Scientist: What is the target, and where does the binder sit?

Colleague: It is a protein-serine/threonine phosphatase from Sauria, possibly just one domain. A helical minibinder lies across a site of loops, strands and helices that mixes nonpolar and charged side chains. Every structure and binding effect here is computed rather than measured.

Scientist: The target sequence is: MTALPSYLYLSLSPPPSSPSPPSHAGAQNPSPSKKPRNRSIFQSLFCCLCHDNSEPIPVNNNAPLLVEENGSVPKATVKYLLPETKPQDSSKICVVIDLDETLVHSSFKPVNNADFIIPVEIDGVMHQVYVLKRPHVDEFLRRMGELFECVLFTASLAKYADPVADLLDKWGAFRARLFRESCVFHRGNYVKDLSRLGRDLTRIIIVDNSPASYVFHPDNAVPVASWFDNMADTELLDLLPFFERLSKVDDVYTVLKQHRTSS

The starting binder is: MDDDDDDDDDEEVKELLKEILKELGLDPSDFRPDFLEVLAEIVKRYGRDGSLSEIKEYVIFFMEIYGYLDDETIEKLKKYVRSRR

Backbone model:
């Protein structure tokens, strides 16, 4: 809850000189007429970026990173991402929910129907990020927060995602918020390693539009389509009956492995 | 042909995104398809009204915010872009 309107906060940054209306990014011919000819610089920069492939496969960032050091390791060296479950949630399945292109979509340029405007500082410069809410996200979060121990888990920067979650989650559905530093960087991607949460894997669900986010735990996923700005989208609402059923099972794999196989 | 305008626009946007990534010294084949889909939507929304320089800044900004590249790579890209401005 902000005591001041967000427009007062944004007035500390110079307004962008962006053309209005910016919501029609695809209106022009996208031909490569705007392509600059700077190939020699790109080739030298390309060399510096190519070394990311040296990481060997044997580094498995599953929860048992500490387990590979052998079973004599004391319990105190294992630190999970989530605190102990609150008593009111002790019987609930944990649902990890992505933010961007799952619940919201963000734009750097002004959009007429933005639900939130988030000031984000990058390198000393304040930017305005315009956030659209996926249709039915309010009903979705309210109900999911009643049924599950919901956790926001995003590869996004906290300085962006935390304020978005503050404005989005009116019901306290998210018991915790996990950001980029909680992800495991694996083969060029930030992966959400569910074994690090400190919950029973048979009682974890991940809701994410990006399959690479759950590559370690594909059987725990309820995939969702990436959402950008289609206001006729009903996917979050359509998923609620399925989640009502999931909330009652002891082992999510009894439903989710069947669901993956049949689709 | 005009019946395929959406498909033609999508291919043109994907080609522009590939050129932007190459100009930043990045290989489009190193990106996951779902990341490229998101970046293409960003380019589609902004690429018709903005200069190439502005579109590159938007692409870098969202890659940093969303975590499409590690922090070290992002900082190298920012230094590169700033040295040309």

Each round makes replacements in the incumbent, the best binder so far. Binder loop residue R32 hydrogen-bonds to target N189 and S210 and touches A212. True or false: R32->Y would favor binding.

Colleague: True, as predicted, and this becomes the incumbent. Y32 gives up those hydrogen bonds and rests against target N189, P211 and A212. The added nonpolar contact may help, though the pose also shifts and binder R45 gains a hydrogen bond to target H105.

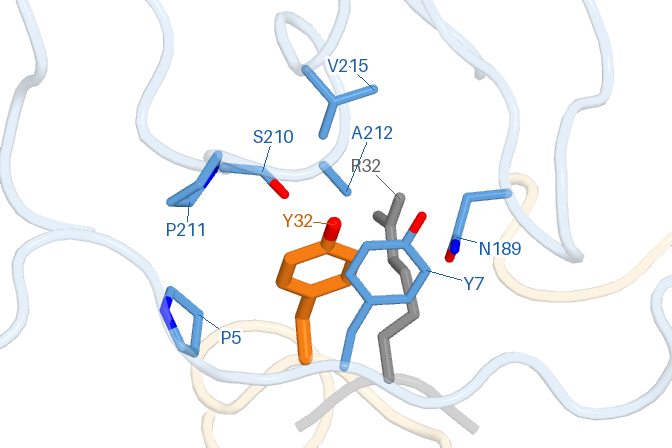
R32->Y, with the old side chain gray, the new one orange, and target residues including N189, P211 and A212 blue. In every panel, a dashed line is a polar contact in that particular model; only those that persist from model to model count as bonds in the text.

Scientist: Binder I65, in helix 3, nestles against target I122 and Y160, while its backbone hydrogen-bonds to L157 and R180. Would dropping I65->Q mean missing a better binder?

Colleague: No, predicted binding falls sharply, and no reliable pose emerges. A polar amide probably suits that greasy patch poorly.

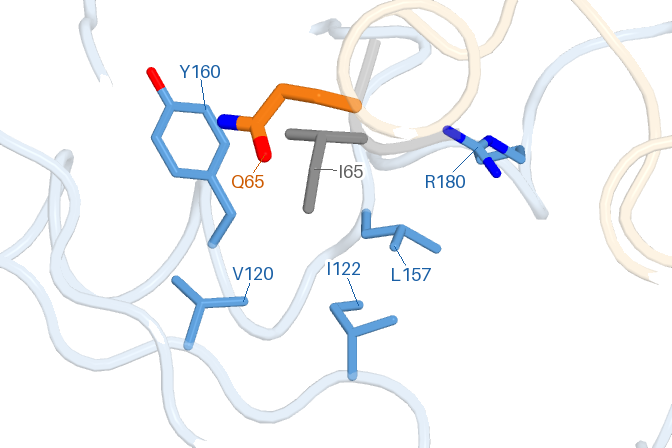
I65->Q overlaid on the earlier pose, near target I122, L157 and Y160.

Scientist: Binder Y58, also in helix 3, leans on target F108. What happens to binding with Y58->W?

Colleague: It likely goes far down. The pose shifts and W58 meets target K109 instead, perhaps because the larger ring fits badly beside F108.

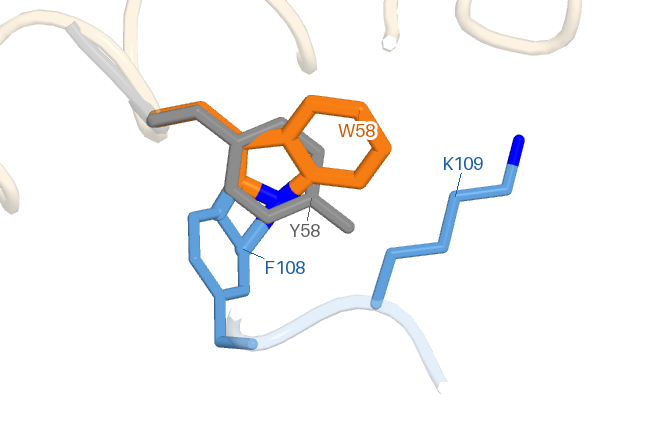
Y58->W beside target F108 and K109.

Scientist: In the same helix, E64 touches target I122, lies near acidic D123 and bonds to R180 through its backbone. How's binding affected by E64->K?

Colleague: Very negatively in the prediction, with no dependable placement. Lysine might seem a better neighbor for D123, so the contacts don't explain this.

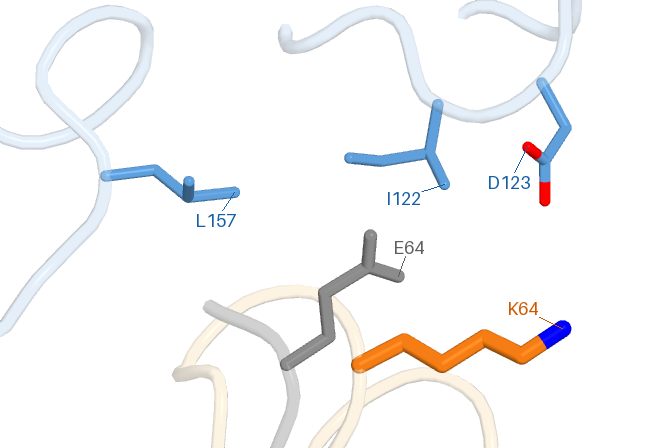
E64->K overlaid on the earlier pose, near target I122 and D123.

Scientist: In a binder loop, Y68 grazes target E101 and G188, and L69 grazes Y190. In helix 4, R82 forms a salt bridge with target D123. True or false: Y68->N + L69->M + R82->Y would favor binding.

Colleague: False; modelled binding is much weaker and the pose uncertain. Losing the salt bridge may matter, but no replacement is isolated.

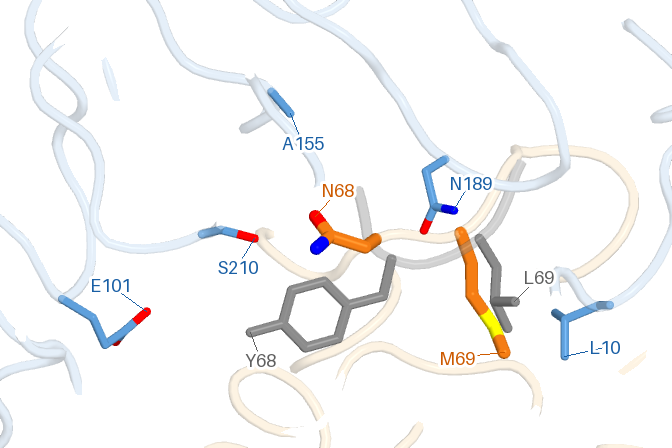
Y68->N + L69->M overlaid on the earlier pose, near target E101 and N189.

Scientist: In helix 2, E37 touches target F228, while R45 hydrogen-bonds to H105 and contacts S107 and K109. Binder loop residue G67 skims target A155, R180 and Y190. Would skipping E37->T + R45->E + G67->Q cost me a better binder?

Colleague: No, computed binding declines steeply, without a trustworthy pose. Glutamine might strain a turn that needs glycine, though any of the three could be responsible.

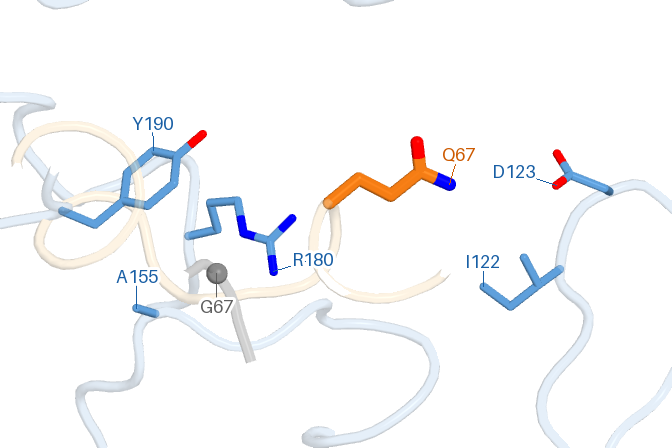
G67->Q overlaid on the earlier pose, near target A155, R180 and Y190.

Scientist: Binder L69 brushes target Y190. In helix 4, E72 has no steady partner and K78 pairs with target D123. What happens with L69->M + E72->Q + K78->L?

Colleague: Binding likely drops a long way. M69 and Q72 gain nothing, and L78 touches D123 without a salt bridge. The shifted pose also loses binder R45's bond to target H105. Those losses may outweigh the reduced repulsion around D123.

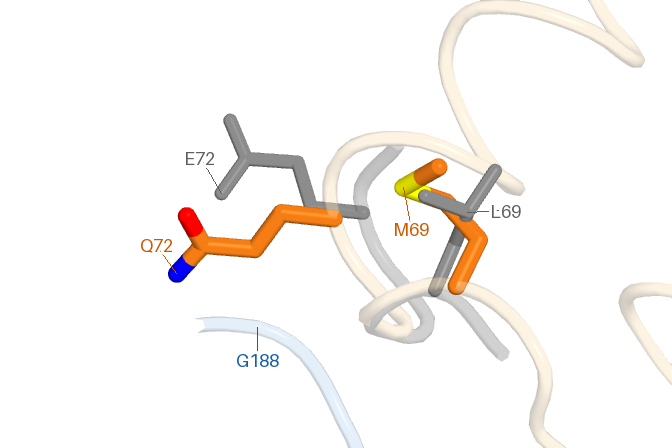
L69->M + E72->Q with target G188.

Scientist: Binder loop residue F31 has no lasting contact, E37 touches target F228, and D70, in another loop, touches target F185. How's binding affected by F31->V + E37->A + D70->E?

Colleague: It is expected to suffer badly. V31 stays free and E70 keeps F185, but A37 hardly reaches F228. The pose shifts, separating binder F35 from target A212 and breaking R45's bond to H105. Several losses probably add up.

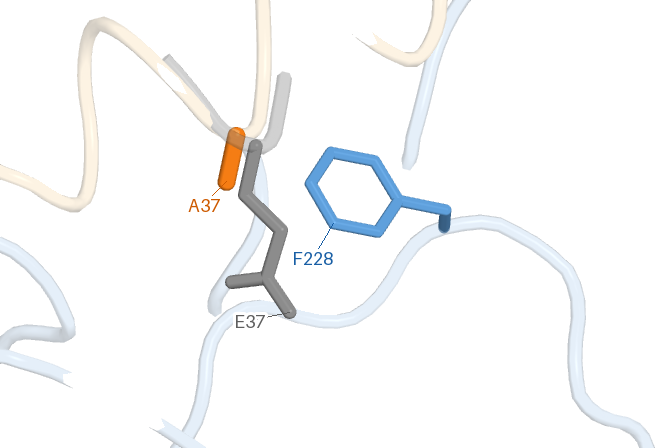
E37->A beside target F228.

Scientist: Back to I65, against target I122 and Y160. True or false: I65->W would favor binding.

Colleague: False; the prediction is far worse. W65 also reaches target V120 and V129, but in a different pose lacking the backbone bond to L157. Size seems to matter here as well as greasiness.

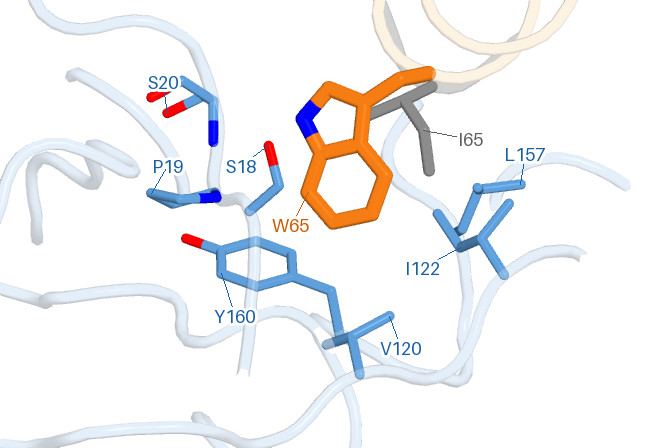
I65->W among target V120, I122, L157 and Y160.

Scientist: Y32 covers target N189, P211 and A212. F35, in helix 2, touches A212, and F61, in helix 3, meets target F108, I122 and H127. If I drop Y32->M + F35->Q + F61->I, do I miss a better binder?

Colleague: No, predicted binding is about the same. In a shifted pose, M32 keeps only A212 and I61 only F108, while Q35 hydrogen-bonds to N189, possibly compensating.

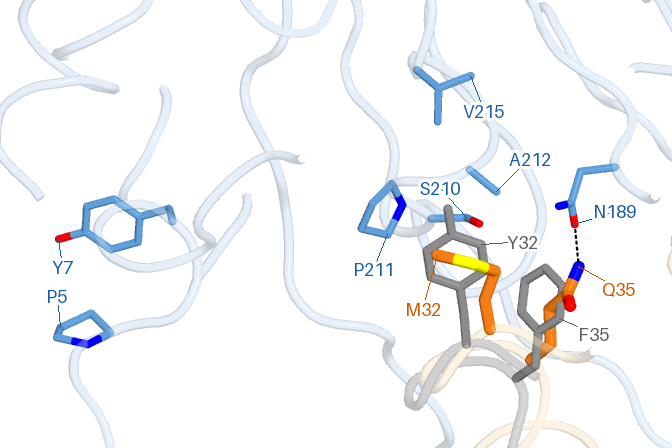
Y32->M + F35->Q near target N189, P211 and A212.

Scientist: Y32 remains on target N189, P211 and A212, then. What happens with Y32->W?

Colleague: Binding likely stays put. The pose shifts and W32 trades target N189 for V215, apparently an even exchange.

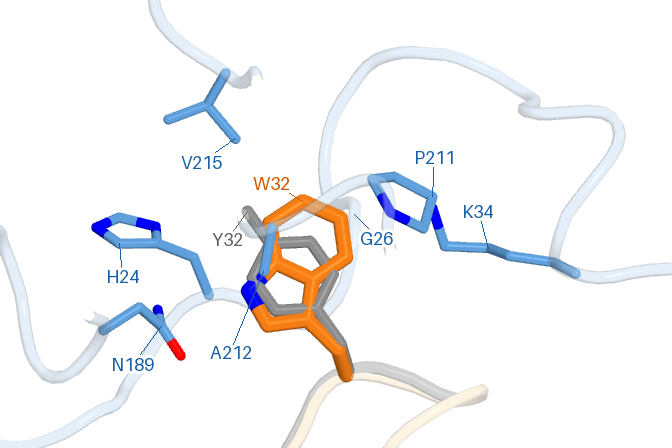
Y32->W near target P211, A212 and V215.

Scientist: Y46, in helix 2, touches target F108 and K109 and hydrogen-bonds to their backbone. Binder I65 sits on target I122 and Y160, and D70 on F185. How's binding affected by Y46->D + I65->D + D70->K?

Colleague: Very negatively, as modelled, with no credible pose. Burying a charge at binder position 65 is a plausible cause, though the other replacements may contribute.

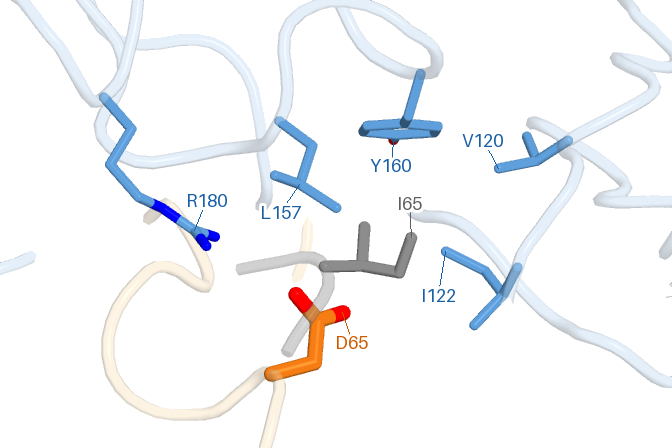
I65->D overlaid on the earlier pose, near target I122, L157 and Y160.

Scientist: Y32 lies by target P211, Y46 holds F108 and K109, and F61 meets F108, I122 and H127. True or false: Y32->Q + Y46->L + F61->T would favor binding.

Colleague: False; computed binding is far poorer. In a different pose, T61 keeps its partners while Q32 and L46 lose steady contact, which may explain the decline.

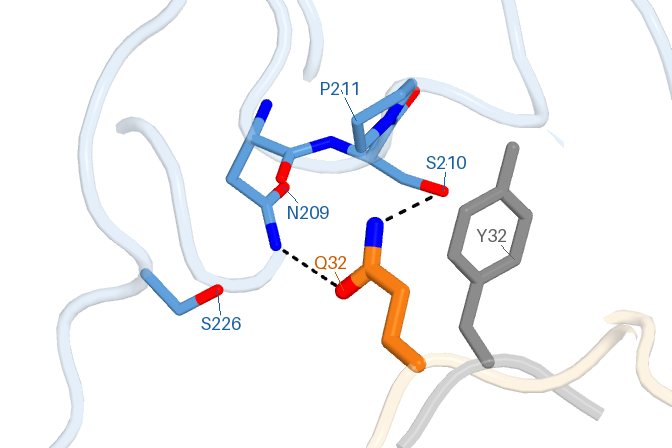
Y32->Q near target N209, S210 and P211.

Scientist: Binder F35 touches target A212. Would omitting F35->Q on its own mean missing a better binder?

Colleague: No, it is expected to bind about equally. The pose shifts and Q35 only brushes target N189, S210 and A212, suggesting the ring contributes little.

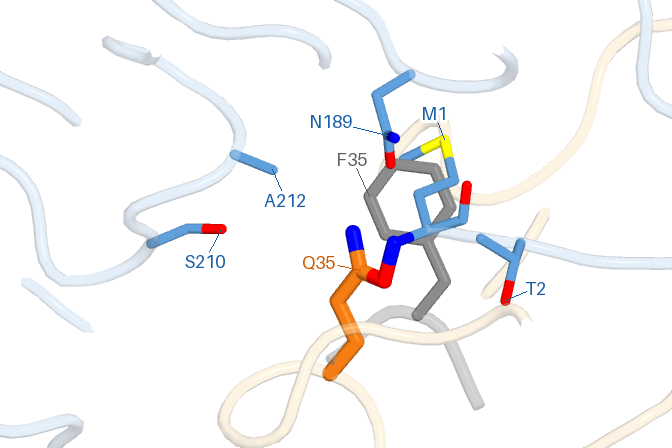
F35->Q near target N189, S210 and A212.

Scientist: R45 contacts target H105, S107 and K109, and F61 contacts F108, I122 and H127. Y66, in helix 3, touches target D100 and Y160 and hydrogen-bonds to E101. What happens with R45->E + F61->T + Y66->R?

Colleague: Predicted binding goes up, and all three join Y32 in the new incumbent. R66 forms salt bridges with target D100 and E101 and hydrogen-bonds to S106. E45 hydrogen-bonds to H105 and S107, and T61 keeps its neighbors. The shifted pose costs binder Y46 and F62 some packing. Matching the acidic pair with arginine is an attractive explanation, but the credit belongs to the set.

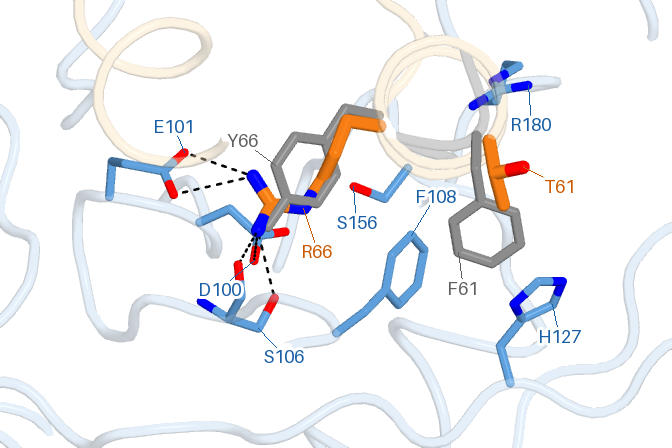
Y66->R + F61->T near target D100, E101, S106, F108 and H127.

Scientist: In this incumbent, Y32 still rests on target N189, P211 and A212. How's binding affected by Y32->Q alone?

Colleague: Very negatively, by prediction. Q32 hydrogen-bonds to target S210 in a different pose, so the amide may favor a poorer overall arrangement.

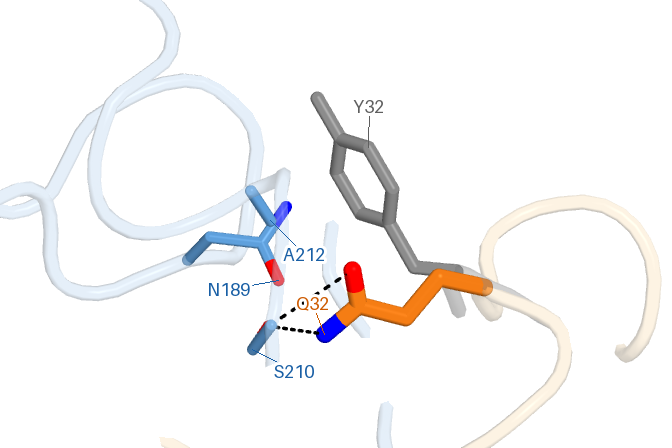
Y32->Q near target N189, S210 and A212.

Scientist: Y32 has those same partners, T61 meets target F108, I122 and H127, and K79, in helix 4, has no stable contact. True or false: Y32->S + T61->I + K79->E would favor binding.

Colleague: False; modelled binding is about unchanged. The pose shifts, S32 skims target S210 and A212, I61 keeps the same partners, and E79 stays free. The contacts don't explain why serine is tolerated here when glutamine alone isn't.

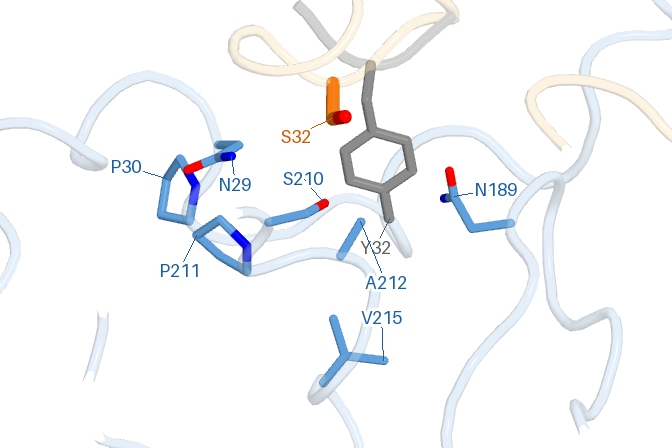
Y32->S near target S210, P211 and A212.

Scientist: Which design comes out best overall?

Colleague: The one carrying R32->Y + R45->E + F61->T + Y66->R, predicted to bind far better than the start, with a confidently modelled interface.

Its sequence is: MDDDDDDDDDEEVKELLKEILKELGLDPSDFYPDFLEVLAEIVKEYGRDGSLSEIKEYVITFMEIRGYLDDETIEKLKKYVRSRR

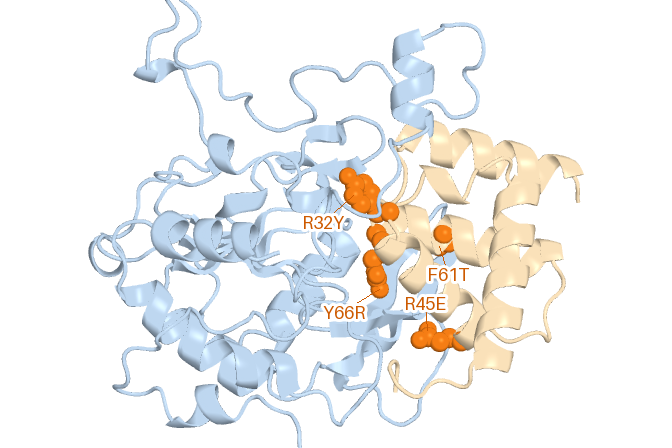
The final complex, with the target pale blue, the binder pale orange and the replaced side chains as orange spheres.

Scientist: So what does this target want from a binder?

Colleague: The predictions favor a medium-sized nonpolar side chain at binder position 65, against target I122 and Y160, with backbone bonds to L157 and R180. As a set, they favor arginine at 66 for target D100 and E101, glutamate at 45 for H105 and S107, and threonine at 61 beside F108. Tyrosine at binder position 32 suits the surface around target P211, though tryptophan does about as well, as do methionine and serine in combinations.

They also favor keeping binder Y58 and E64, and probably the positive K78 and R82 beside target D123. They disfavor glutamine or tryptophan at 65, glutamine at 32, tryptophan at 58 and lysine at 64.